A minibinder against a bacterial DUF86 domain-containing protein

Target sequence: MPRDWRIRRSDIIEACERAMGYVKDVDFTAFQADAMRQDAVVRCIEIIGEAARHMPEDARALFPDVSWEDVVGMRNLLAHEYFGVDLTIVWTTVQEDLPALARSLREK

Starting binder sequence: SLNLEGFSPDEVEVAREAEEKDGELGRHVVKVLRKATPEERKLLVEILRILLPQPRLPADFIAGVLHLAHKFIRRGPEKAAIVFRHVEQIAAQ

In silico complex, binder last:
């Protein structure tokens, strides 16, 4: 039986909130200097992408403002499998994409 | 098979190359190019020409970079430069 998509939605929202919290009151220079914070944020993005990958199509249709291919793609871009992590892309994702994603998923 | 109607020769070339690597990747390429403006397509084709020949890159990784690239490109030239730098670093590995 497919898992309840509401659990997947909650996982995404919580990981967005954790990632945003990890960089609260942090500028990019401080982020670049803190490998543990970087790893924590990257892990949140991986969780978001994995949970999104398991969202069924009919559940995805409930959130037309979300580009699910972009969200799923987040985990495939983090480079610990293929090369070093691009911190500018990670930072941009947390600052520009995660707040809107969490907001869109809450508004169902 | 892919529906390539209306694409330029360069766009057809990368879509077919993507499909030969992985059928799902070919579908991602067509979907993204259909959504893109003509100027965005030029940049996406450049990115695909860098990534598709790399035998060590899995198809799902290329699809992820493609979607990221389109998202960043449509936000303007500063974001486009970020993703191009990322793509060039991937290719240099």

The site on the target combines helical surface with the loop residues His80, Gly84, Val85 and Asp86. Its helical part includes nonpolar Leu77, Phe83 and Ile89, polar Asn76, Thr88 and Thr92, and acidic Glu69, Glu96 and Asp97. The 93-residue binder meets it mainly with helices 4 and 5. All structures and binding outcomes here are computed, not measured. Each mutant is compared with the reference, the best design so far, which at first is the starting binder.

1. The F72Y mutant's affinity is estimated to be lower than that of the reference. Phe72, in binder helix 4, packs against target Ile89 and Thr92, whereas tyrosine keeps only Thr92. The backbone hydrogen bond between binder Asp60 and target Asn76 also disappears. The added hydroxyl probably fits poorly beside the nonpolar isoleucine, and phenylalanine stays.

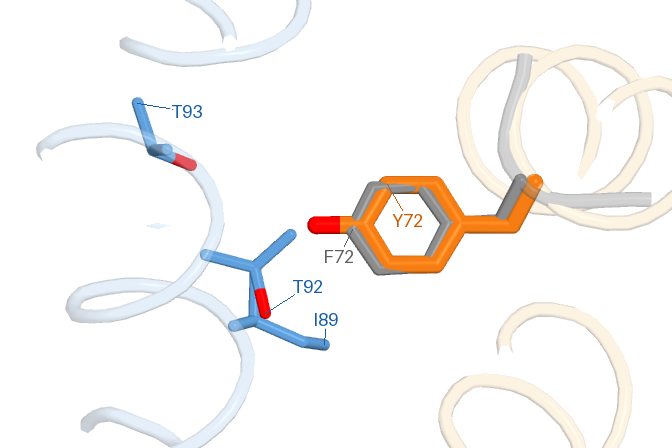
F72Y near target Ile89, Thr92 and Thr93, with the old side chain gray, the new one orange and target residues blue. Throughout, dashed lines are the polar contacts of just the one model drawn; the description keeps to bonds found in a majority of the models.

2. The P53G mutant is predicted to bind about as tightly as the reference. Neither proline nor glycine makes a lasting target contact from this binder loop position. Binder His28 gains packing against target Glu69, to no evident benefit, and the edit is not kept.

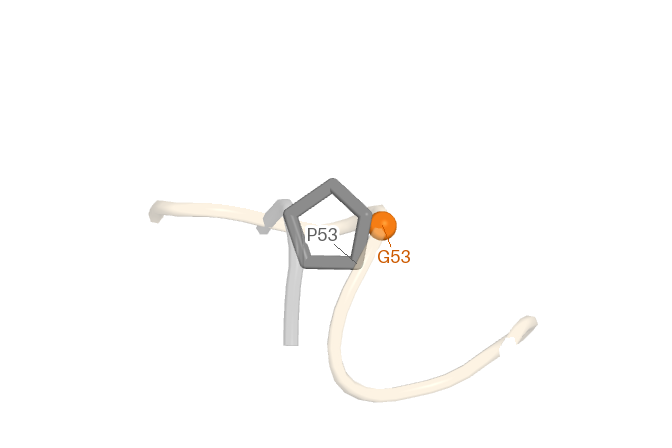
P53G, with no target residue near enough to be drawn.

3. For this binder, R75Q is predicted to hinder binding severely. Arg75, in binder helix 4, forms salt bridges with target Glu96 and Asp97. With glutamine, the complex cannot be modelled with confidence. A shorter, neutral side chain cannot pair with the acids as arginine does, which plausibly explains the loss, and arginine remains.

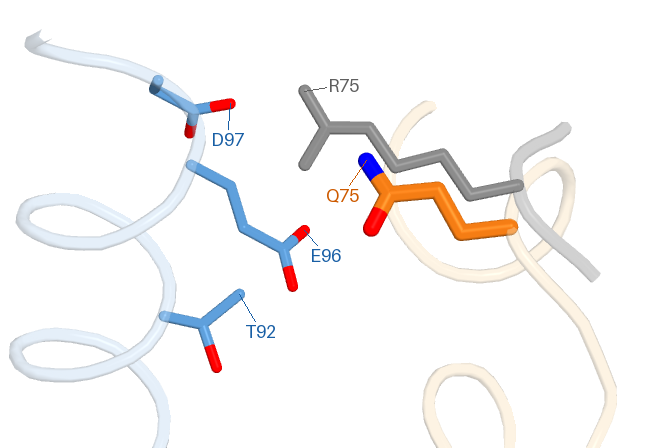
R75Q beside target Thr92, Glu96 and Asp97.

4. F61R greatly weakens predicted affinity. Phe61, in binder helix 4, rests against target Asn76, while arginine lies against target His80. Binder His67 gains a hydrogen bond to target Asp70, but the Asp60 backbone bond to target Asn76 goes, as does the salt bridge from binder Arg85 to target Asp86. Replacing a nonpolar ring with a flexible, charged chain appears to disturb the fit well beyond this position. The edit is dropped.

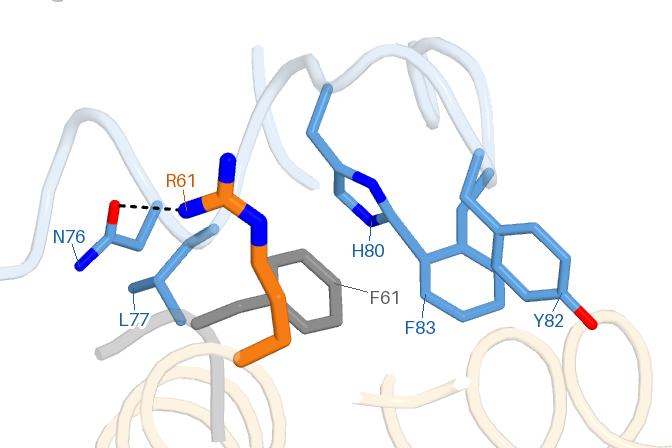
F61R among target Asn76, Leu77, His80, Tyr82 and Phe83.

5. Modelling Q89V suggests essentially unchanged binding. Gln89, in binder helix 5, only grazes target Asp86, and valine has no persistent partner on the target. There seems to be little to lose at this edge of the interface, and the reference stands.

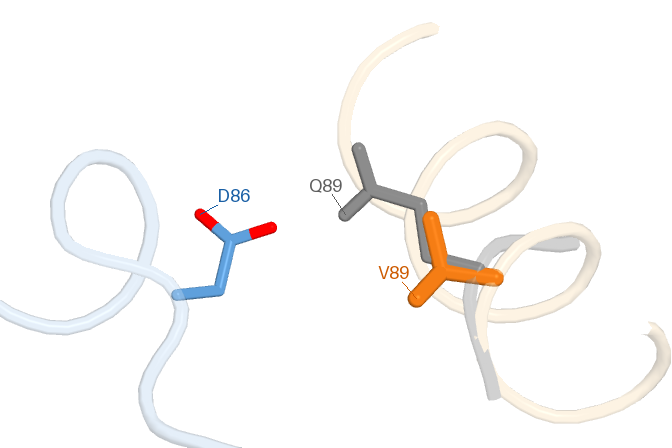
Q89V near target Asp86.

6. With F61H, affinity is estimated to fall below that of the reference. Like arginine, histidine at binder position 61 exchanges contact with target Asn76 for His80, and the neighboring Asp60 loses its backbone hydrogen bond to Asn76. Histidine retains a flat ring, but a smaller and more polar one. The two mutants together suggest a preference for the nonpolar surface of phenylalanine, which is retained.

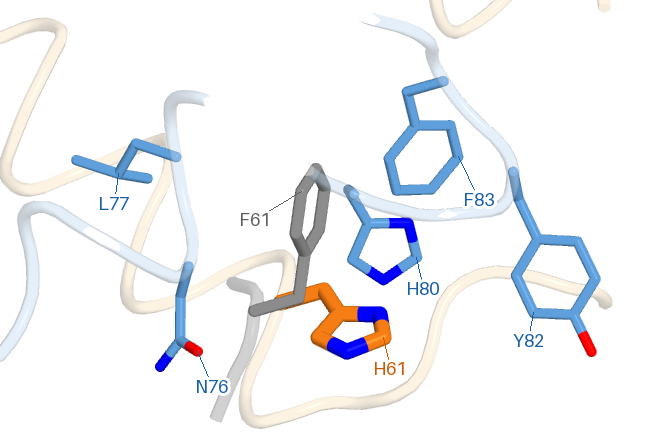
F61H with target Asn76, Leu77, His80, Tyr82 and Phe83.

7. The H86Q mutant is predicted to form a tighter complex than the reference. His86, in binder helix 5, packs against target Asp86 and Ile89. Glutamine keeps the Ile89 contact, adds target Val85, and hydrogen-bonds to the backbone of target Gly84 and Asp86. Loops often leave backbone groups free to pair, and a flexible amide suits them well. This apparently outweighs the loss of packing between binder Leu68 and target Leu77. The mutant becomes the reference.

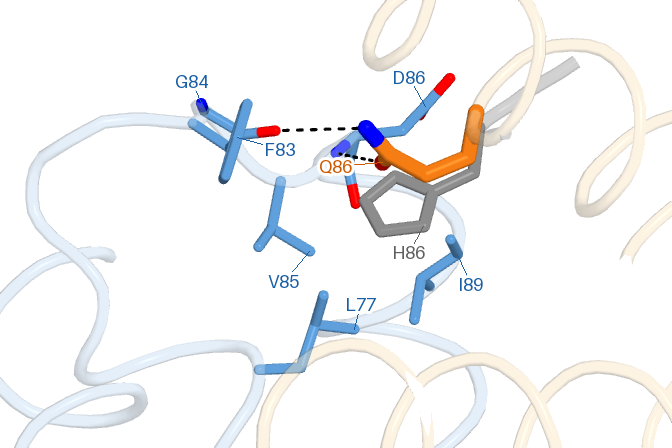
H86Q beside target Gly84, Val85, Asp86 and Ile89.

8. L68K is expected to be very damaging to binding. In the reference, Leu68 of binder helix 4 packs against target Ile89, whereas the lysine mutant yields no reliable bound arrangement. The likely difficulty is placing a charge against nonpolar surface, where it would lose water without gaining a partner. Leucine stays.

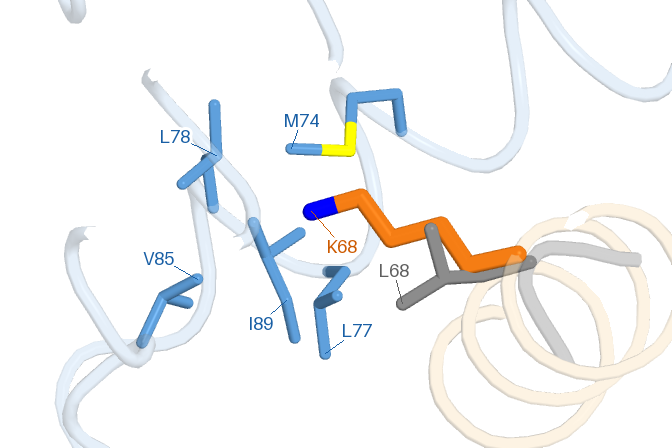
L68K, laid onto the earlier design's pose, near target Met74, Leu77, Leu78, Val85 and Ile89.

9. V65L improves predicted affinity. Val65, in binder helix 4, scarcely reaches target Leu77 in the reference, while leucine packs against it. Binder Pro58 also gains contact with target Phe83, and binder Asp60 with target His80. Leucine is longer by one carbon and generally favors a helix more than valine does, so it probably closes a small gap at little cost. The reference now carries both H86Q and V65L.

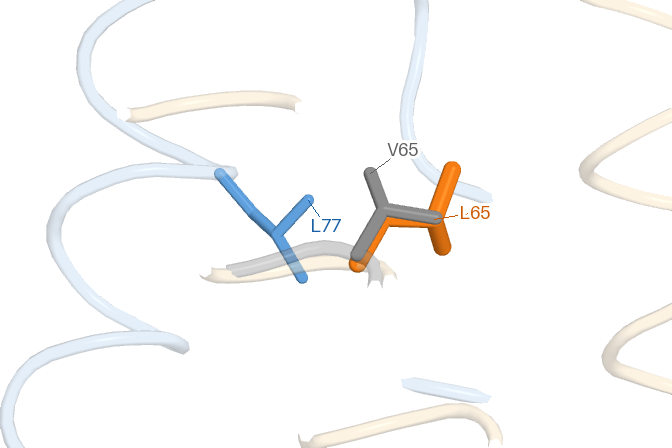
V65L facing target Leu77.

10. The calculation for K31R suggests binding much like that of the reference. Lys31, in binder helix 2, forms a salt bridge with target Glu69, and arginine does the same. Either positive side chain seems adequate here, and lysine is left in place.

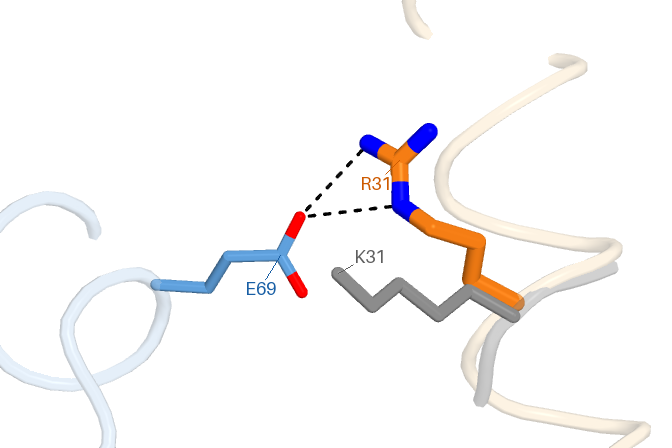
K31R opposite target Glu69.

11. The K79E mutant's affinity is estimated to be far below that of the reference. Lys79, in binder helix 5, lies against target Thr92 and forms a salt bridge with target Glu96. Glutamate holds no stable contact with the target. Reversing the charge removes an attraction and probably adds repulsion from the same acidic patch that binder Arg75 engages. The edit is discarded.

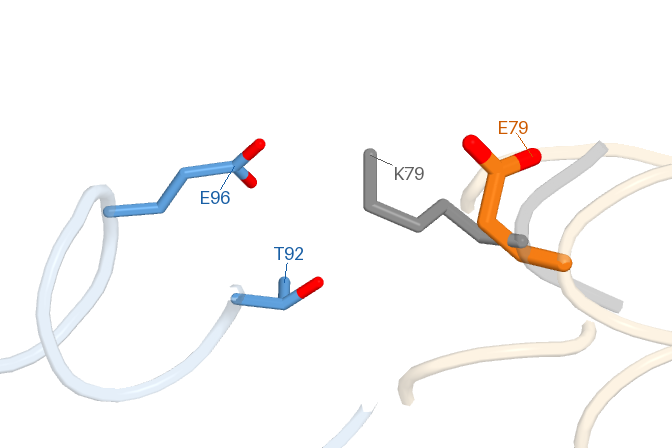
K79E near target Thr92 and Glu96.

12. The R85P mutant is predicted to bind much less tightly than the reference. Arg85, in binder helix 5, pairs with target Asp86 in a salt bridge, and proline offers no lasting contact in its place. Proline also lacks the backbone hydrogen needed for regular helical bonding, so it may distort the helix just before binder Gln86. This mutant cannot separate the two effects. Arginine is kept.

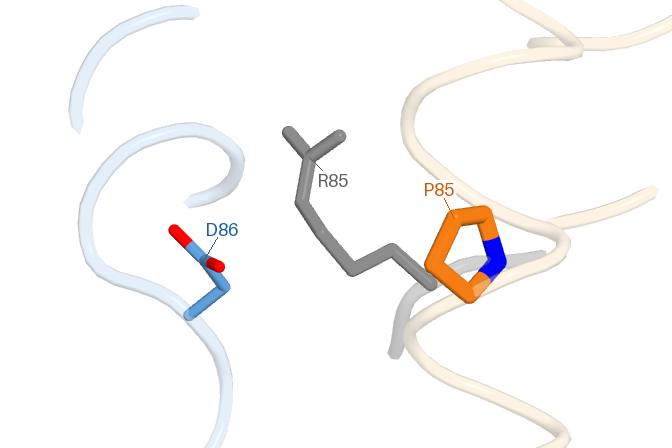
R85P near target Asp86.

13. F72L is predicted to hinder binding. Where binder Phe72 packs against target Ile89 and Thr92, leucine merely brushes Thr92, and binder Lys79 loses its own packing on that threonine. Nonpolar character alone does not seem sufficient. Since tyrosine also loses Ile89, the position appears to favor both the reach of a ring and an unsubstituted tip, and it keeps phenylalanine.

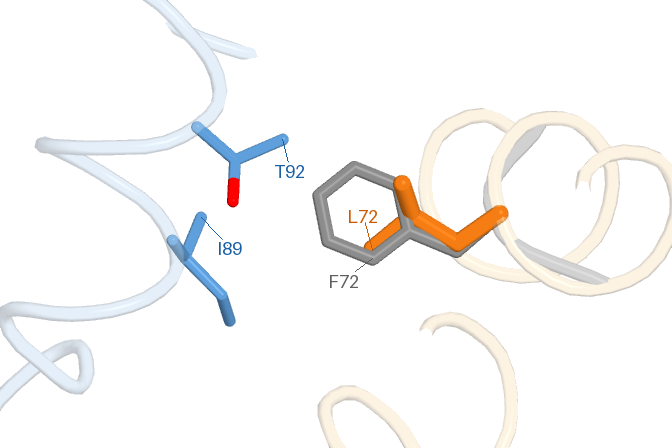
F72L beside target Ile89 and Thr92.

14. P58D weakens the computed affinity. Pro58, in the binder loop before helix 4, packs against target His80 and Phe83. Aspartate trades this packing for a hydrogen bond to His80. Meanwhile binder Asp60 loses its hydrogen bond and packing with His80, and binder Gln93 its hydrogen bond to the target Phe83 backbone. The new polar contact apparently cannot replace the fit of proline against the aromatic rings, and the edit is set aside.

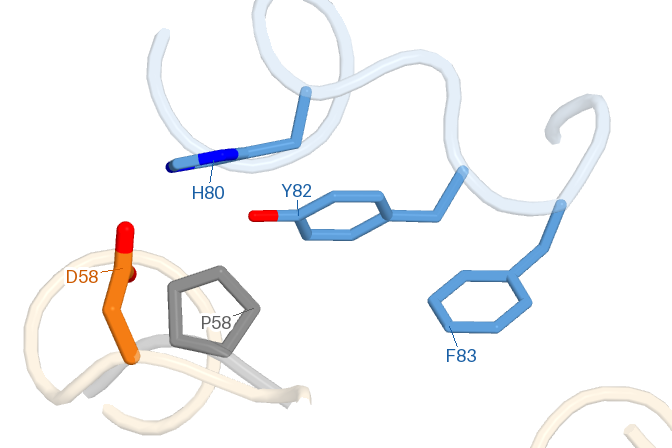
P58D near target His80, Tyr82 and Phe83.

15. Modelling Q86R suggests poorer binding. Arginine at binder position 86 hydrogen-bonds to the backbone of target Phe83 and Gly84, where glutamine engages Gly84 and Asp86. It packs against target Phe83, Asp86 and Ile89 but no longer Val85. Binder Ile90 gains contact with target Phe83, yet binder Pro58 loses it, and binder Asp60 parts from target His80. The longer side chain may reach the loop only by unseating other contacts, so glutamine remains.

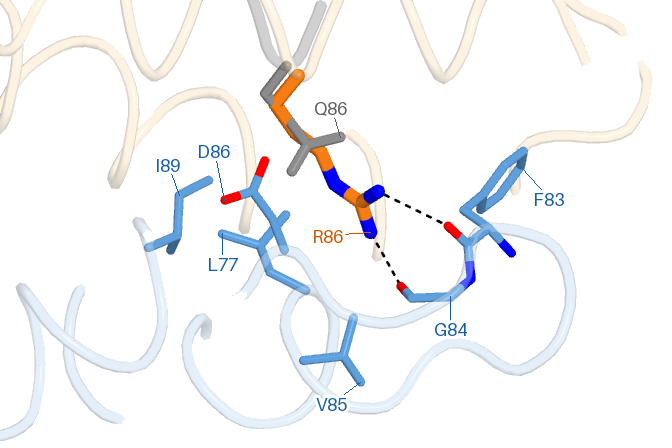
Q86R among target Phe83, Gly84, Val85, Asp86 and Ile89.

16. Affinity with P58H is estimated to be lower than that of the reference. Histidine in this binder loop keeps proline's contact with target His80 but exchanges Phe83 for Tyr82. Binder Ile90 picks up target Phe83, while binder Gln86 loses target Gly84 and Val85, and binder Gln93 loses its bond to the Phe83 backbone. As with aspartate, the changes spread, suggesting that compact, rigid proline helps seat the binder against the target loop. Proline stays.

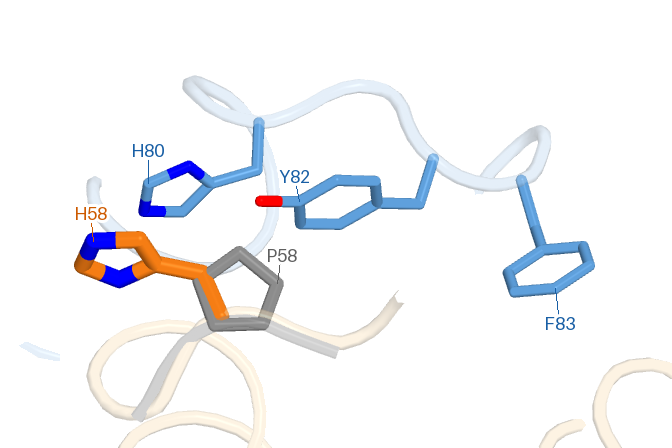
P58H beside target His80, Tyr82 and Phe83.

17. The complex with the L65Y mutant is predicted to be far weaker than that with the reference. Tyrosine at binder position 65 still packs against target Leu77, as leucine does. However, binder Asp60 no longer packs on target His80, and binder Gln93 loses its hydrogen bond to the target Phe83 backbone. These changes do not fully explain so large a drop, although a bulky, polar-tipped ring may crowd a space that leucine fills. The edit is not kept.

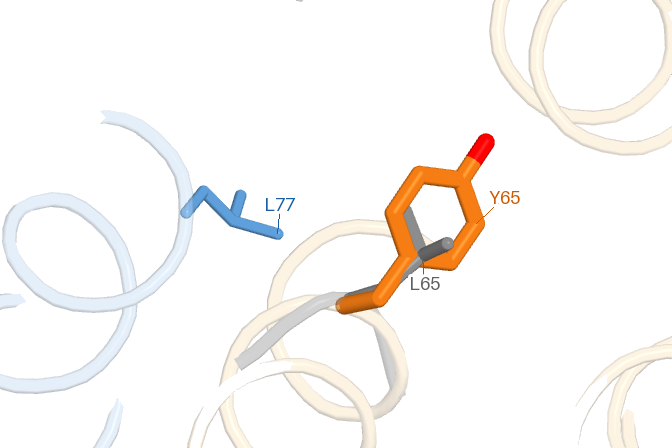
L65Y facing target Leu77.

18. Q86M is expected to hinder binding. Methionine at binder position 86 only skims target Leu77, Gly84 and Ile89, giving up glutamine's backbone hydrogen bonds and its packing on target Val85 and Ile89. Binder Leu65 also loses its packing on target Leu77. Methionine resembles glutamine in length, so the missing amide is the probable cause. The reference is unchanged.

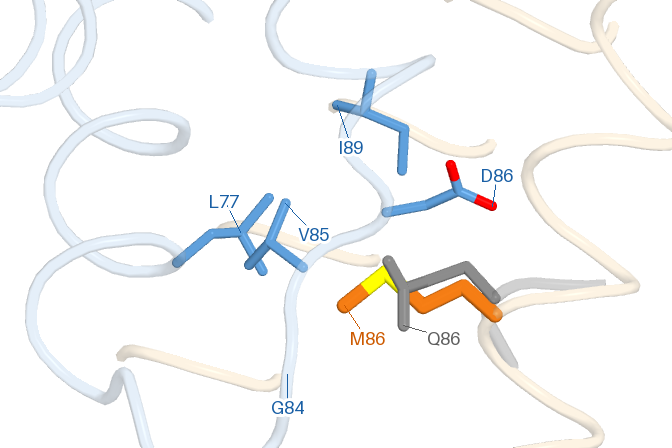
Q86M near target Leu77, Gly84, Val85, Asp86 and Ile89.

The best design overall carries H86Q and V65L. It is predicted to bind far better than the starting binder, and its interface is modelled with confidence.

Final binder sequence: SLNLEGFSPDEVEVAREAEEKDGELGRHVVKVLRKATPEERKLLVEILRILLPQPRLPADFIAGLLHLAHKFIRRGPEKAAIVFRQVEQIAAQ

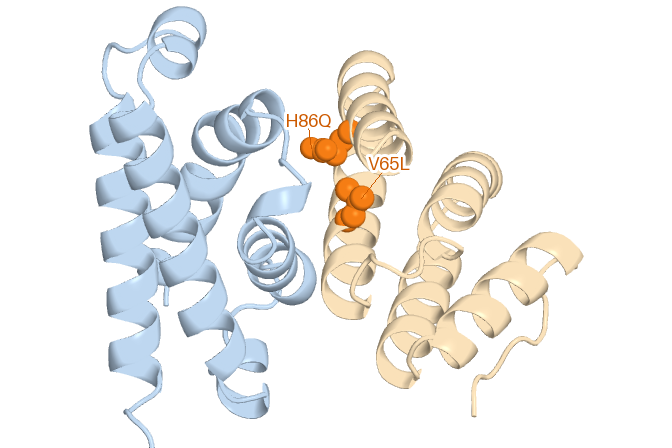
The whole final complex, with the target pale blue, the binder pale orange and the side chains that differ from the start as orange spheres.

Against this target, the predictions favor closely fitted nonpolar side chains at the center of the interface. In the final design, binder Leu65 meets target Leu77, Leu68 meets Leu77 and Ile89, and Phe72 meets Ile89 and Thr92. Binder Pro58 and Phe61 both lie against target His80 and Phe83. Size appears to matter as well as chemistry, since leucine is preferred to valine and tyrosine at position 65, and phenylalanine to leucine and tyrosine at 72.

Around this center, the predictions favor positive charge facing the target's acids: binder Arg75 at Glu96 and Asp97, Lys79 at Glu96, Arg85 at Asp86, and either lysine or arginine at binder position 31 for Glu69. For the backbone of the target loop at Gly84 and Asp86, they prefer the neutral amide of binder Gln86 to histidine, arginine or methionine. Binder positions 53 and 89 tolerate the edits tried, without gain. They disfavor polar or charged replacements at binder positions 58, 61 and 68, loss or reversal of charge at 75 and 79, and proline at 85 in helix 5.